The target was phosphoglycerate mutase from Eubacteriales, an enzyme that works on phosphoglycerate in central sugar metabolism; the chain modelled may be one domain of it.

Target sequence: MKVIFIRHGEPNYTPCDERGFIGHGRALAPLSELGIVQAEKVALNSILSKSEIIVSSPYPRALQTAAIISRETGIKLNVEMDLREWEPDKTFQFKSSEEADTLYQDFCNCKGIYPKDEKRNWEEIDEIIDRINPVIHFYYKERYEKIIVVAHGGIIRRFTGEAKVQYCTPYSINYCGSFECFKWID

The site combined helices, loops and the strand residue R7. It was rich in charge: R7, R26, R157 and K164 were basic, while E10, D17, E33, E85 and D101 were acidic. Y13, W86, Y104 and Y167 added aromatic surface. The binder was a nanobody, numbered here sequentially along its chain.

Starting binder sequence: QVQLQESGGGLVQAGGSLKLSCTASGLFGDPDISGWFRQIARKKREFVASISSSGERKNYLDSVKGRFIISRDDAKNTLYLQMNSLKPEDTAVYYCAAANDDFNPRSSSYYTYWGQGTQVTVSS

Modelled complex:
């Protein structure tokens, strides 16, 4: 099965930042004007030709990108909650931007792996891989030959090995029942 | 190799102007966010300004707002900080930085790439 990974377009966080939204509240951000243009442009890319389904993260920035691609291509769209971005707090309870900063810094200091016999609230790299693989495998078992996956930088880099994943840039990878996945990227 | 290099620092009189430049090389060509931070000795790095990849979203430290202007030249892959009406309290080492992901442009924790710094000194 061919998988086309696409990172969401540029988000506009200004409406959230003006309201003091943090964490998942900040995730309400729509695409910017440029982000909409980026999604419209990638929808016209010939690499998407004969794709059978678009599978999107539930976050508005990803879903708006996927909805634009679906509108322009006529390809049906599914939402898969397990395509969500890296989670700084698996309890969904952090209450400040300083707390989120601390969780991210600890994730980086640990290189995305819990120290031996320790637990953290942030999502490990292996936990990301373990939730994405079943989503992709479902479409493989359903005999899809080509799918589009609209997701996030923290997700896509696990499968491409790129430290920087560009907005609305397609990355084509073959899925033959498994992926070769990337751990910490410096 | 991603490398950031600042230039344009130096000594300037209070009320004067200075323009900082930052060039990028390597795989770093189009960050989600580019920014300027400054550091006074024995203090944490302080956020100064940030700009989004489109150039449409800019943020400033309140004390520099209206005096400092962040900009980009995409053709030259160069980040600028125009500093006007400089004050002695603006004396610091200025760093350019870049983030692969737009999590929080005001927090140094999310910036992956950093320059070596350039000294700005504002005399009375």
């Amino acid at each position: 099965m061919k998988v086309i990974f696409i990172r969401h377009g540029e988000p506009n966080y200004t409406p959230c930042d003006e309201r003091g939204f943090i964490g998942h509240g900040r995730a309400l951000a729509p695409l910017s004007e440029l982000g909409i243009v980026q999604a419209e442009k990638v929808a016209l890319n010939s690499i998407l030709s004969k794709s059978e389904i678009i599978v999107s993260s539930p976050y508005p920035r990803a879903l708006q990108t996927a909805a634009i691609i679906s509108r322009e291509t006529g390809i049906k769209l599914n939402v898969e909650m397990d395509l969500r971005e890296w989670e700084p707090d698996k309890t969904f309870q952090f209450k400040s931007s300083e707390e989120a900063d601390t969780l991210y810094q600890d994730f980086c200091n640990c290189k995305g792996i819990y120290p031996k016999d320790e637990k953290r609230n942030w999502e490990e790299i292996d936990e990301i891989i373990d939730r994405i693989n079943p989503v992709i495998h479902f479409y493989y078992k359903e005999r899809y030959e080509k799918i589009i996956v609209v997701a996030h930088g923290g997700i896509i880099r696990r499968f491409t090995g790129e430290a920087k994943v560009q907005y609305c840039t397609p990355y084509s990878i073959n899925y033959c029942g498994s992926f070769e996945c990337f751990k910490w990227i410096d | 190799q991603v490398q950031l290099q600042e230039s344009g620092g130096g000594l300037v009189q209070a009320g004067g102007s200075l323009k900082l430049s930052c060039t990028a090389s390597g795989l770093f060509g189009d960050p989600d966010i580019s920014g300027w931070f400054r550091q006074i000795a024995r203090k944490k790095r302080e956020f100064v300004a940030s700009i989004s990849s489109s150039g449409e979203r800019k943020n400033y430290l309140d004390s520099v707002k209206g005096r400092f202007i962040i900009s980009r030249d995409d053709a030259k892959n160069t980040l600028y900080l125009q500093m006007n009406s400089l004050k002695p309290e603006d004396t610091a080492v200025y760093y350019c930085a870049a983030a692969n992901d737009d999590f929080n442009p005001r927090s140094s924790s999310y910036y992956t790439y950093w320059g070596q710094g350039t000294q700005v000194t504002v005399s009375s």

The structures and binding outcomes reported here are all computed estimates, and experiments would be needed to confirm them. In the starting model, binder D32 (CDR1) and D101 (CDR3) formed salt bridges with target R7, while S53 and S54 (CDR2) hydrogen-bonded to E10. Each trial below was compared with the best design so far, called the reference.

Trial 1 combined three CDR3 swaps, F103H, Y110G and Y113W. The triple-swap form was predicted to grip the target far less tightly, and the reference was kept. Binder F103 had rested against target Y104 and Y110 had hydrogen-bonded to D101, whereas Y113 had only grazed A163. The new model settled on no reliable placement, so its contacts could not be compared. Glycine's lack of a side chain may have hurt at 110, but no swap was tested separately.

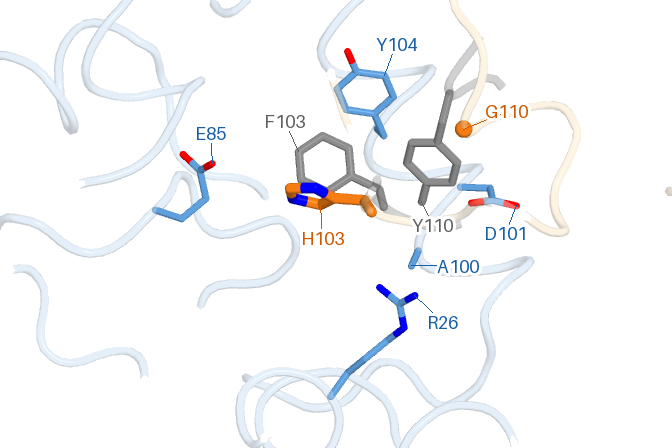
Close-up of F103H and Y110G near target R26, A100, D101 and Y104, with old side chains gray, new ones orange and target residues blue. These views use one predicted model apiece and draw its polar contacts as dashes; a bond that most other predictions lack is treated as absent in the text.

Trial 2 paired E56V in CDR2 with N104Y in CDR3. In this model, the pair appeared to leave the binder much worse at binding the target, and the reference stayed. E56 had sat near target E10 and E33, which share its negative charge, and N104 had made only slight contact with R26, S97 and D101. The binding position became uncertain, and the earlier contacts do not explain why.

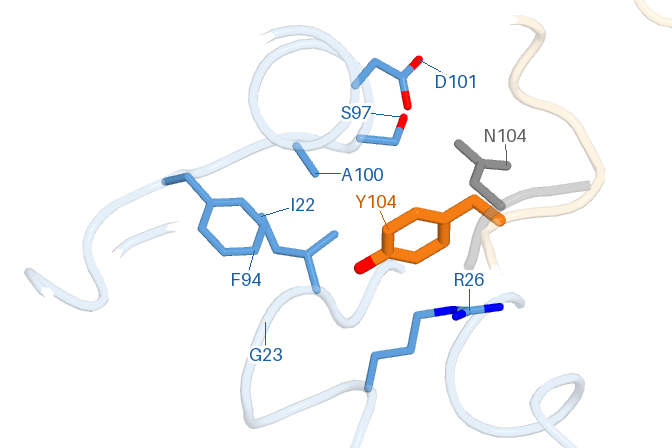
Close-up of N104Y near target R26, S97, A100 and D101.

Trial 3 paired N100F with N104Y, both in CDR3. Relative to the reference, this version was predicted to bind much worse, and it was not carried forward. The N100 side chain had hydrogen-bonded to the backbone of target A163, and its own backbone had bonded to K164. No dependable arrangement replaced these contacts. The cause remained unclear, and the two swaps could not be separated.

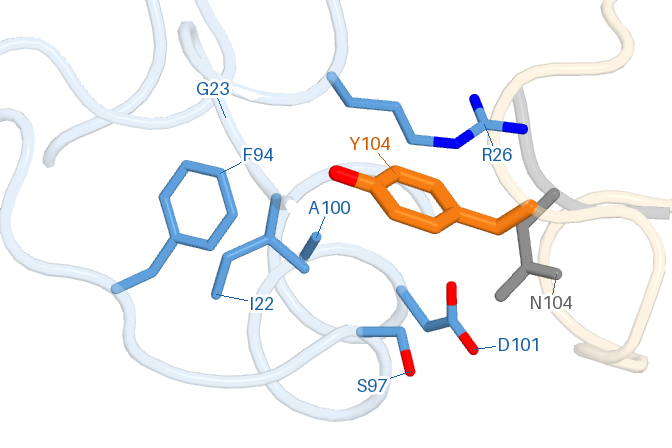
Close-up of N104Y, from the pair with N100F, near target G23, R26, F94 and S97.

Trial 4 made one CDR2 swap, S53R. With it installed, the binder was expected to prove a far inferior one, so the reference was unchanged. S53 had hydrogen-bonded to target E10. Arginine is much larger and positively charged, and this version of the binder may not have accommodated it; the model gave no trustworthy pose from which to check.

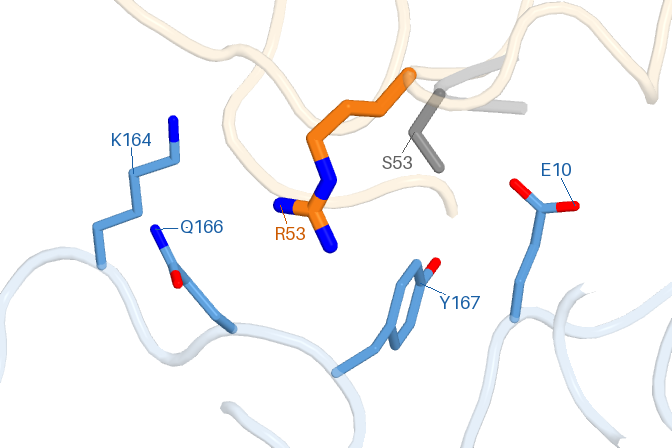
Close-up of S53R near target E10, K164, Q166 and Y167.

Trial 5 joined R57N in CDR2 with N100D and Y110L in CDR3. The predicted direction of binding was upward, a plain gain, and this design became the reference. R57 had paired with target D17 but lay close to the like-charged R26; N57 kept contact with Y13 and hydrogen-bonded to T14 and D17. D100 formed a salt bridge with K164, while L110 gave up the hydrogen bonds of Y110 and only brushed Y104. E56 gained contacts with T14, S32 and E33. Removing a positive charge near R26 may have helped, though the three swaps were not separated.

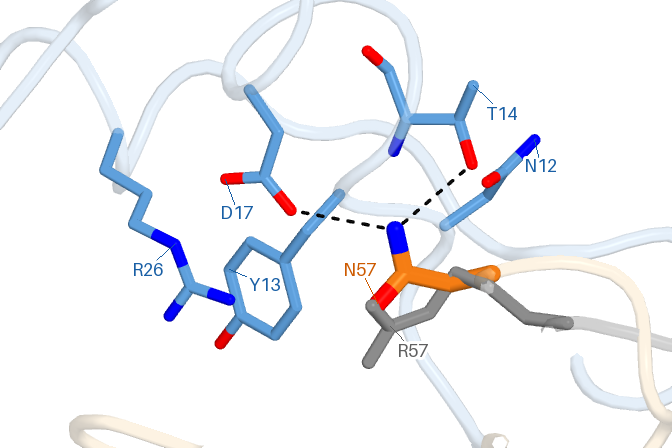
Close-up of R57N near target Y13, T14, D17 and R26.

Trial 6 combined two CDR2 swaps, E56V and N57D. The double-swap form was predicted to grip the target about as tightly as before, and the reference was retained. V56 lost the side-chain hydrogen bonds to the backbones of target E33 and L34, but touched N12 and kept its backbone bond to T14. D57 still bonded to T14 but no longer to D17. Relief of the like charges around E56 may have offset the lost bonds.

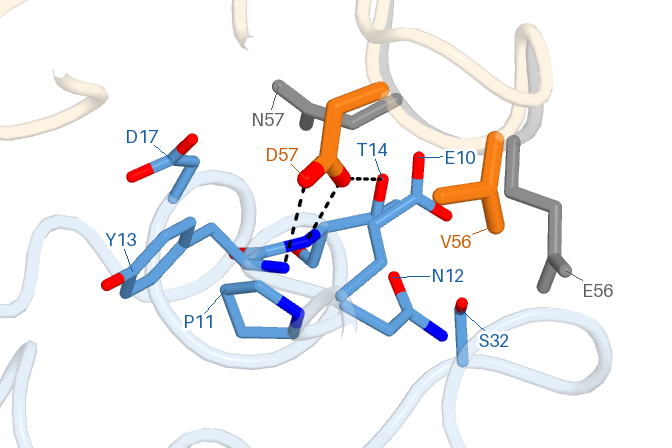
Close-up of E56V and N57D near target E10, N12, Y13, T14 and D17.

Trial 7 paired D32G in CDR1 with S54N in CDR2. In this model, the pair appeared to leave the binder much worse at binding the target, and neither swap was kept. D32 had formed a salt bridge with target R7, and S54 had bonded to E10 through both backbone and side chain. The predicted pose was too uncertain to interpret. Glycine cannot replace aspartate's charge opposite R7, a likely handicap, but the share due to S54N is unknown.

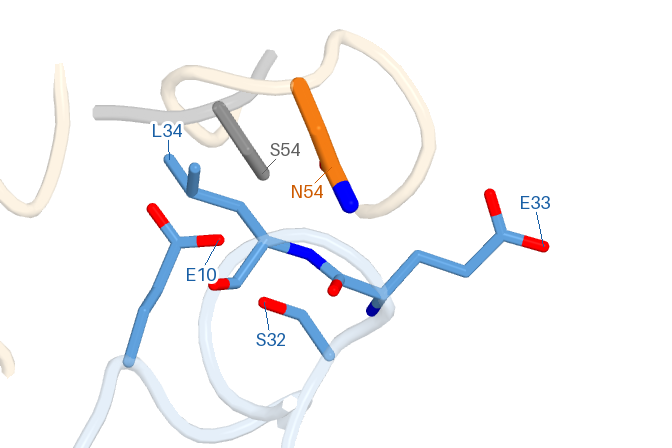
Close-up of S54N near target E10, S32, E33 and L34.

Trial 8 made the CDR3 swap N104Y alone. Relative to the reference, it was predicted to bind better, and it was carried forward. The N104 side chain had hydrogen-bonded to the backbone of target S97. Y104 bonded instead to the backbone of G23 and lay against R26, S97 and A100. Backbone bonds from D102 and F103 to R26 were lost. The larger aromatic side chain probably repaid this by covering more of the surface.

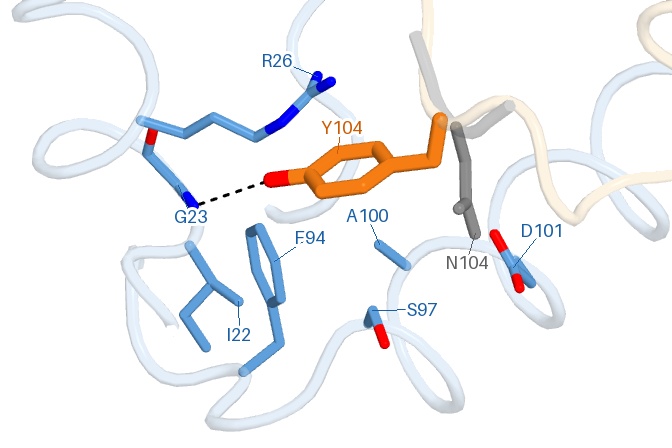
Close-up of N104Y near target G23, R26, S97 and A100.

Trial 9 paired D102L with L110W in CDR3. With both installed, the binder was expected to prove a far inferior one, and the reference remained in place. D102 had formed a salt bridge with target R7 and a hydrogen bond to Y167, while L110 had rested on Y104. No clear binding position emerged. Leucine has no charge with which to pair with R7, which may have contributed, but W110 was changed at the same time.

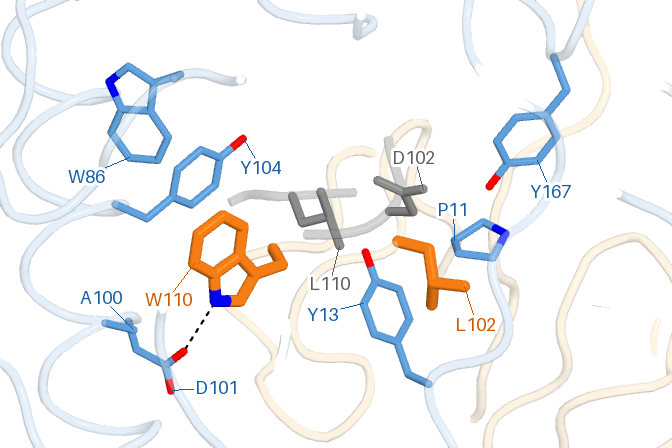
Close-up of D102L and L110W near target P11, Y13, Y104 and Y167.

Trial 10 paired S53R in CDR2 with D100F in CDR3. The predicted direction of binding was upward, again a plain gain, and both swaps entered the reference. R53 kept the backbone bond to target E10 and added contact with L34 and Y167. F100 lost the salt bridge with K164 but still lay against it, joined there by Y113. The longer side chain at 53 may have helped by covering more surface, although the swaps were not isolated.

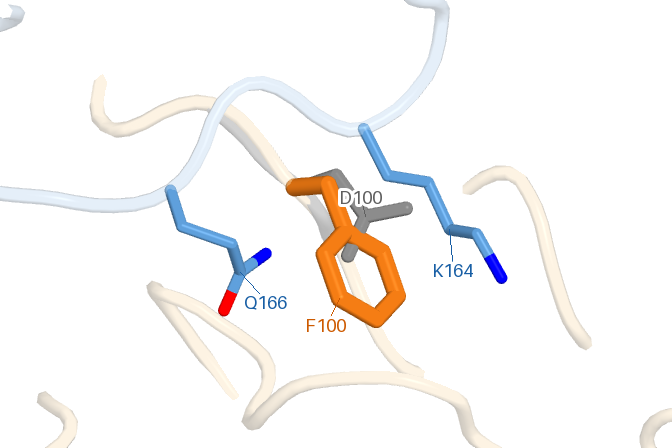
Close-up of D100F near target K164 and Q166.

Trial 11 combined F28P in CDR1 with Y104N and S108N in CDR3. The triple-swap form was predicted to grip the target about as tightly as the reference, which was kept. N104 lost the bond to G23 and most of the contact made by Y104, and N108 made no lasting contact. P28 and T112, however, now touched K164, which may have compensated.

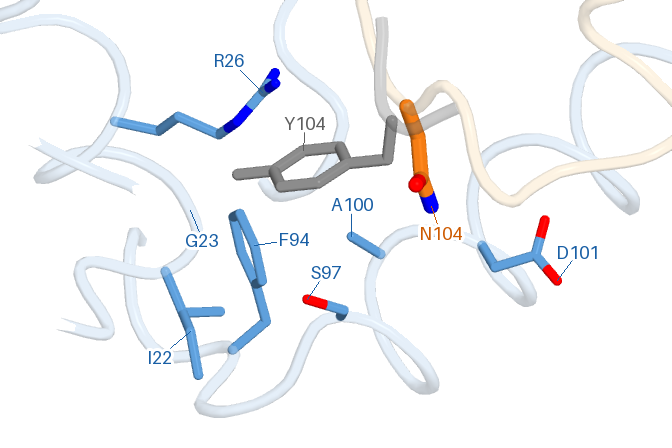
Close-up of Y104N near target G23, R26, F94, S97 and A100.

Trial 12 paired E56V in CDR2 with F103Y in CDR3. In this model, the pair appeared to leave the binder no better or worse at binding the target, and the reference stood. V56 again exchanged hydrogen bonding for contact with target N12. F103 had touched W86, P88, A100 and Y104; Y103 moved to Y13, R26 and R61. Both residues are aromatic, so one set of contacts may simply have replaced another.

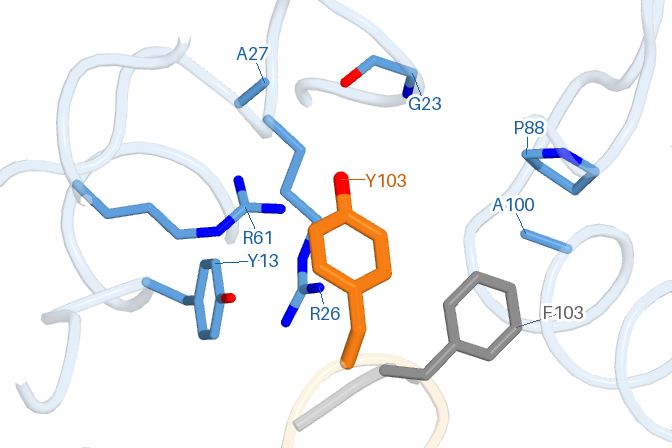
Close-up of F103Y near target Y13, R26, R61, P88 and A100.

Trial 13 paired R53Y in CDR2 with L110Y in CDR3. Relative to the reference, this version was predicted to bind much worse, and it was set aside. Y53 kept the contacts with target E10, L34 and Y167, and Y110 stayed on Y104 while bonding to the backbone of A100. E56 lost its contacts with T14, S32 and E33, but these changes do not account for so large a drop.

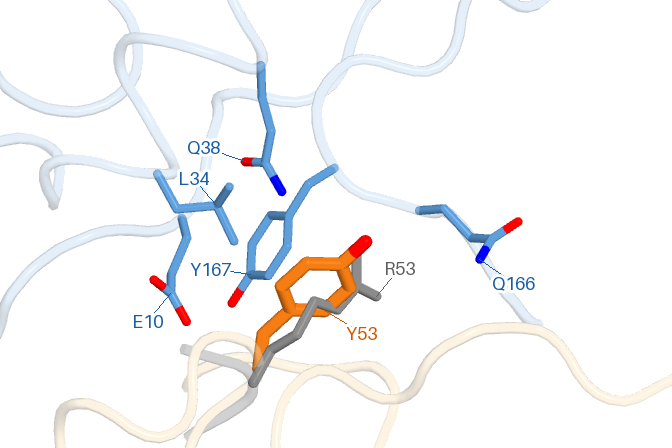
Close-up of R53Y near target E10, L34, Q38 and Y167.

Trial 14 made E56V alone. With it installed, the binder was expected to prove an equivalent one, and the reference did not change. V56 lost the bond to the backbone of target E33 but touched N12 and kept its backbone bond to T14. As a neutral residue it also removed the like charge near E10, which may have balanced the loss.

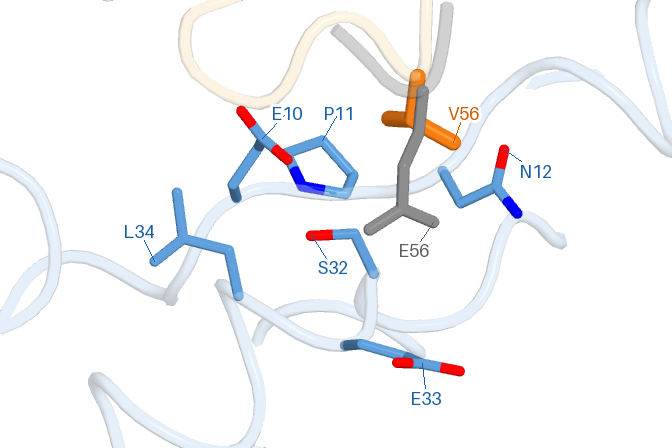
Close-up of E56V near target E10, N12, S32, E33 and L34.

Trial 15 made the CDR3 swap S107A alone. The predicted direction of binding was neither upward nor downward, and the reference was kept. A107 left target D101 for Y104 and Q105. Elsewhere, binder D101 gained a salt bridge with R7, while F103 gave up W86 and P88 for Y13 and R26. These exchanges may have cancelled out.

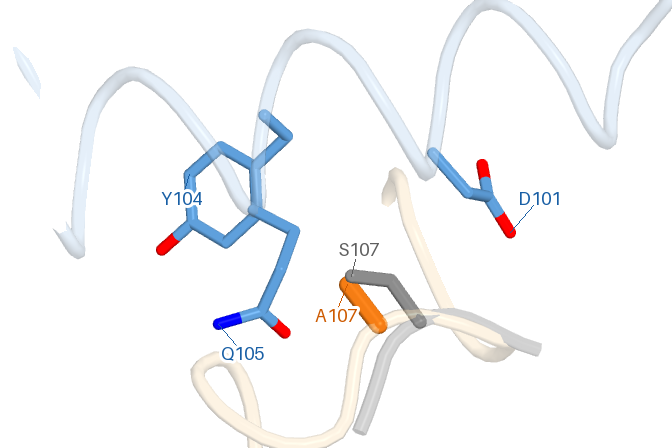
Close-up of S107A near target D101, Y104 and Q105.

Trial 16 paired R106N with S107A in CDR3. The double-swap form was predicted to grip the target more tightly, a plain gain, and it became the reference. R106 had barely met target S97 and D101; the N106 side chain hydrogen-bonded to the backbone of S97. A107 stayed against D101, and N59 gained a bond to D17. Because S107A alone had made no difference, the gain appeared to depend on N106, probably through its shorter polar side chain, though R106N was never tested alone.

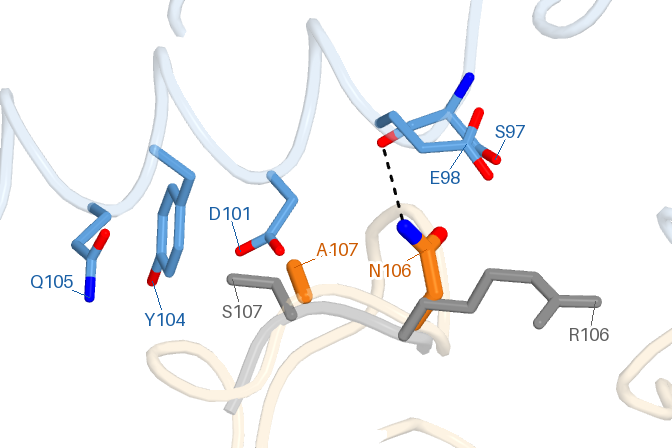
Close-up of R106N and S107A near target S97, D101, Y104 and Q105.

The design from trial 16 was the overall best, predicted to bind far better than the starting binder and modelled with a confident interface. It carried S53R, R57N, N100F, N104Y, R106N, S107A and Y110L.

Final binder sequence: QVQLQESGGGLVQAGGSLKLSCTASGLFGDPDISGWFRQIARKKREFVASISRSGENKNYLDSVKGRFIISRDDAKNTLYLQMNSLKPEDTAVYYCAAAFDDFYPNASSLYTYWGQGTQVTVSS

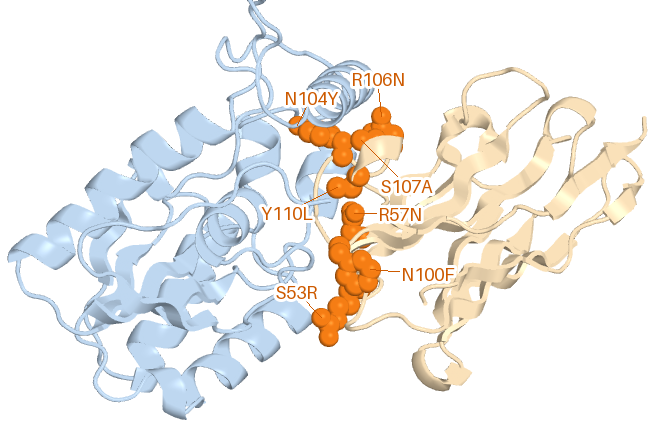
The whole final complex, with the target pale blue, the binder pale orange and the side chains that differ from the start shown as orange spheres.

Overall, the predictions favored a binder that placed acids opposite the target's basic residues: D32, D101 and D102 all paired with R7, and D101 also with R157. Loss of the acid at 32 or 102 accompanied large predicted drops, though always beside another swap. In CDR2, S54 held E10, N57 and N59 offered neutral polar groups to D17, and a long R53 reached L34 and Y167. Position 56 tolerated either glutamate or valine.

In CDR3, aromatic residues suited 100, 103 and 104, against K164, the W86–P88 region and the surface around R26 and A100. The preference at 104 was not strict, since asparagine held level when two other swaps came with it. A small polar N106 suited S97, and leucine served at 110, where glycine, tryptophan and a return to tyrosine all featured in failed combinations. Context also mattered: S53R, N104Y and phenylalanine at 100 each appeared in early losses and later gains, so the predictions favored retesting a swap once its surroundings had changed.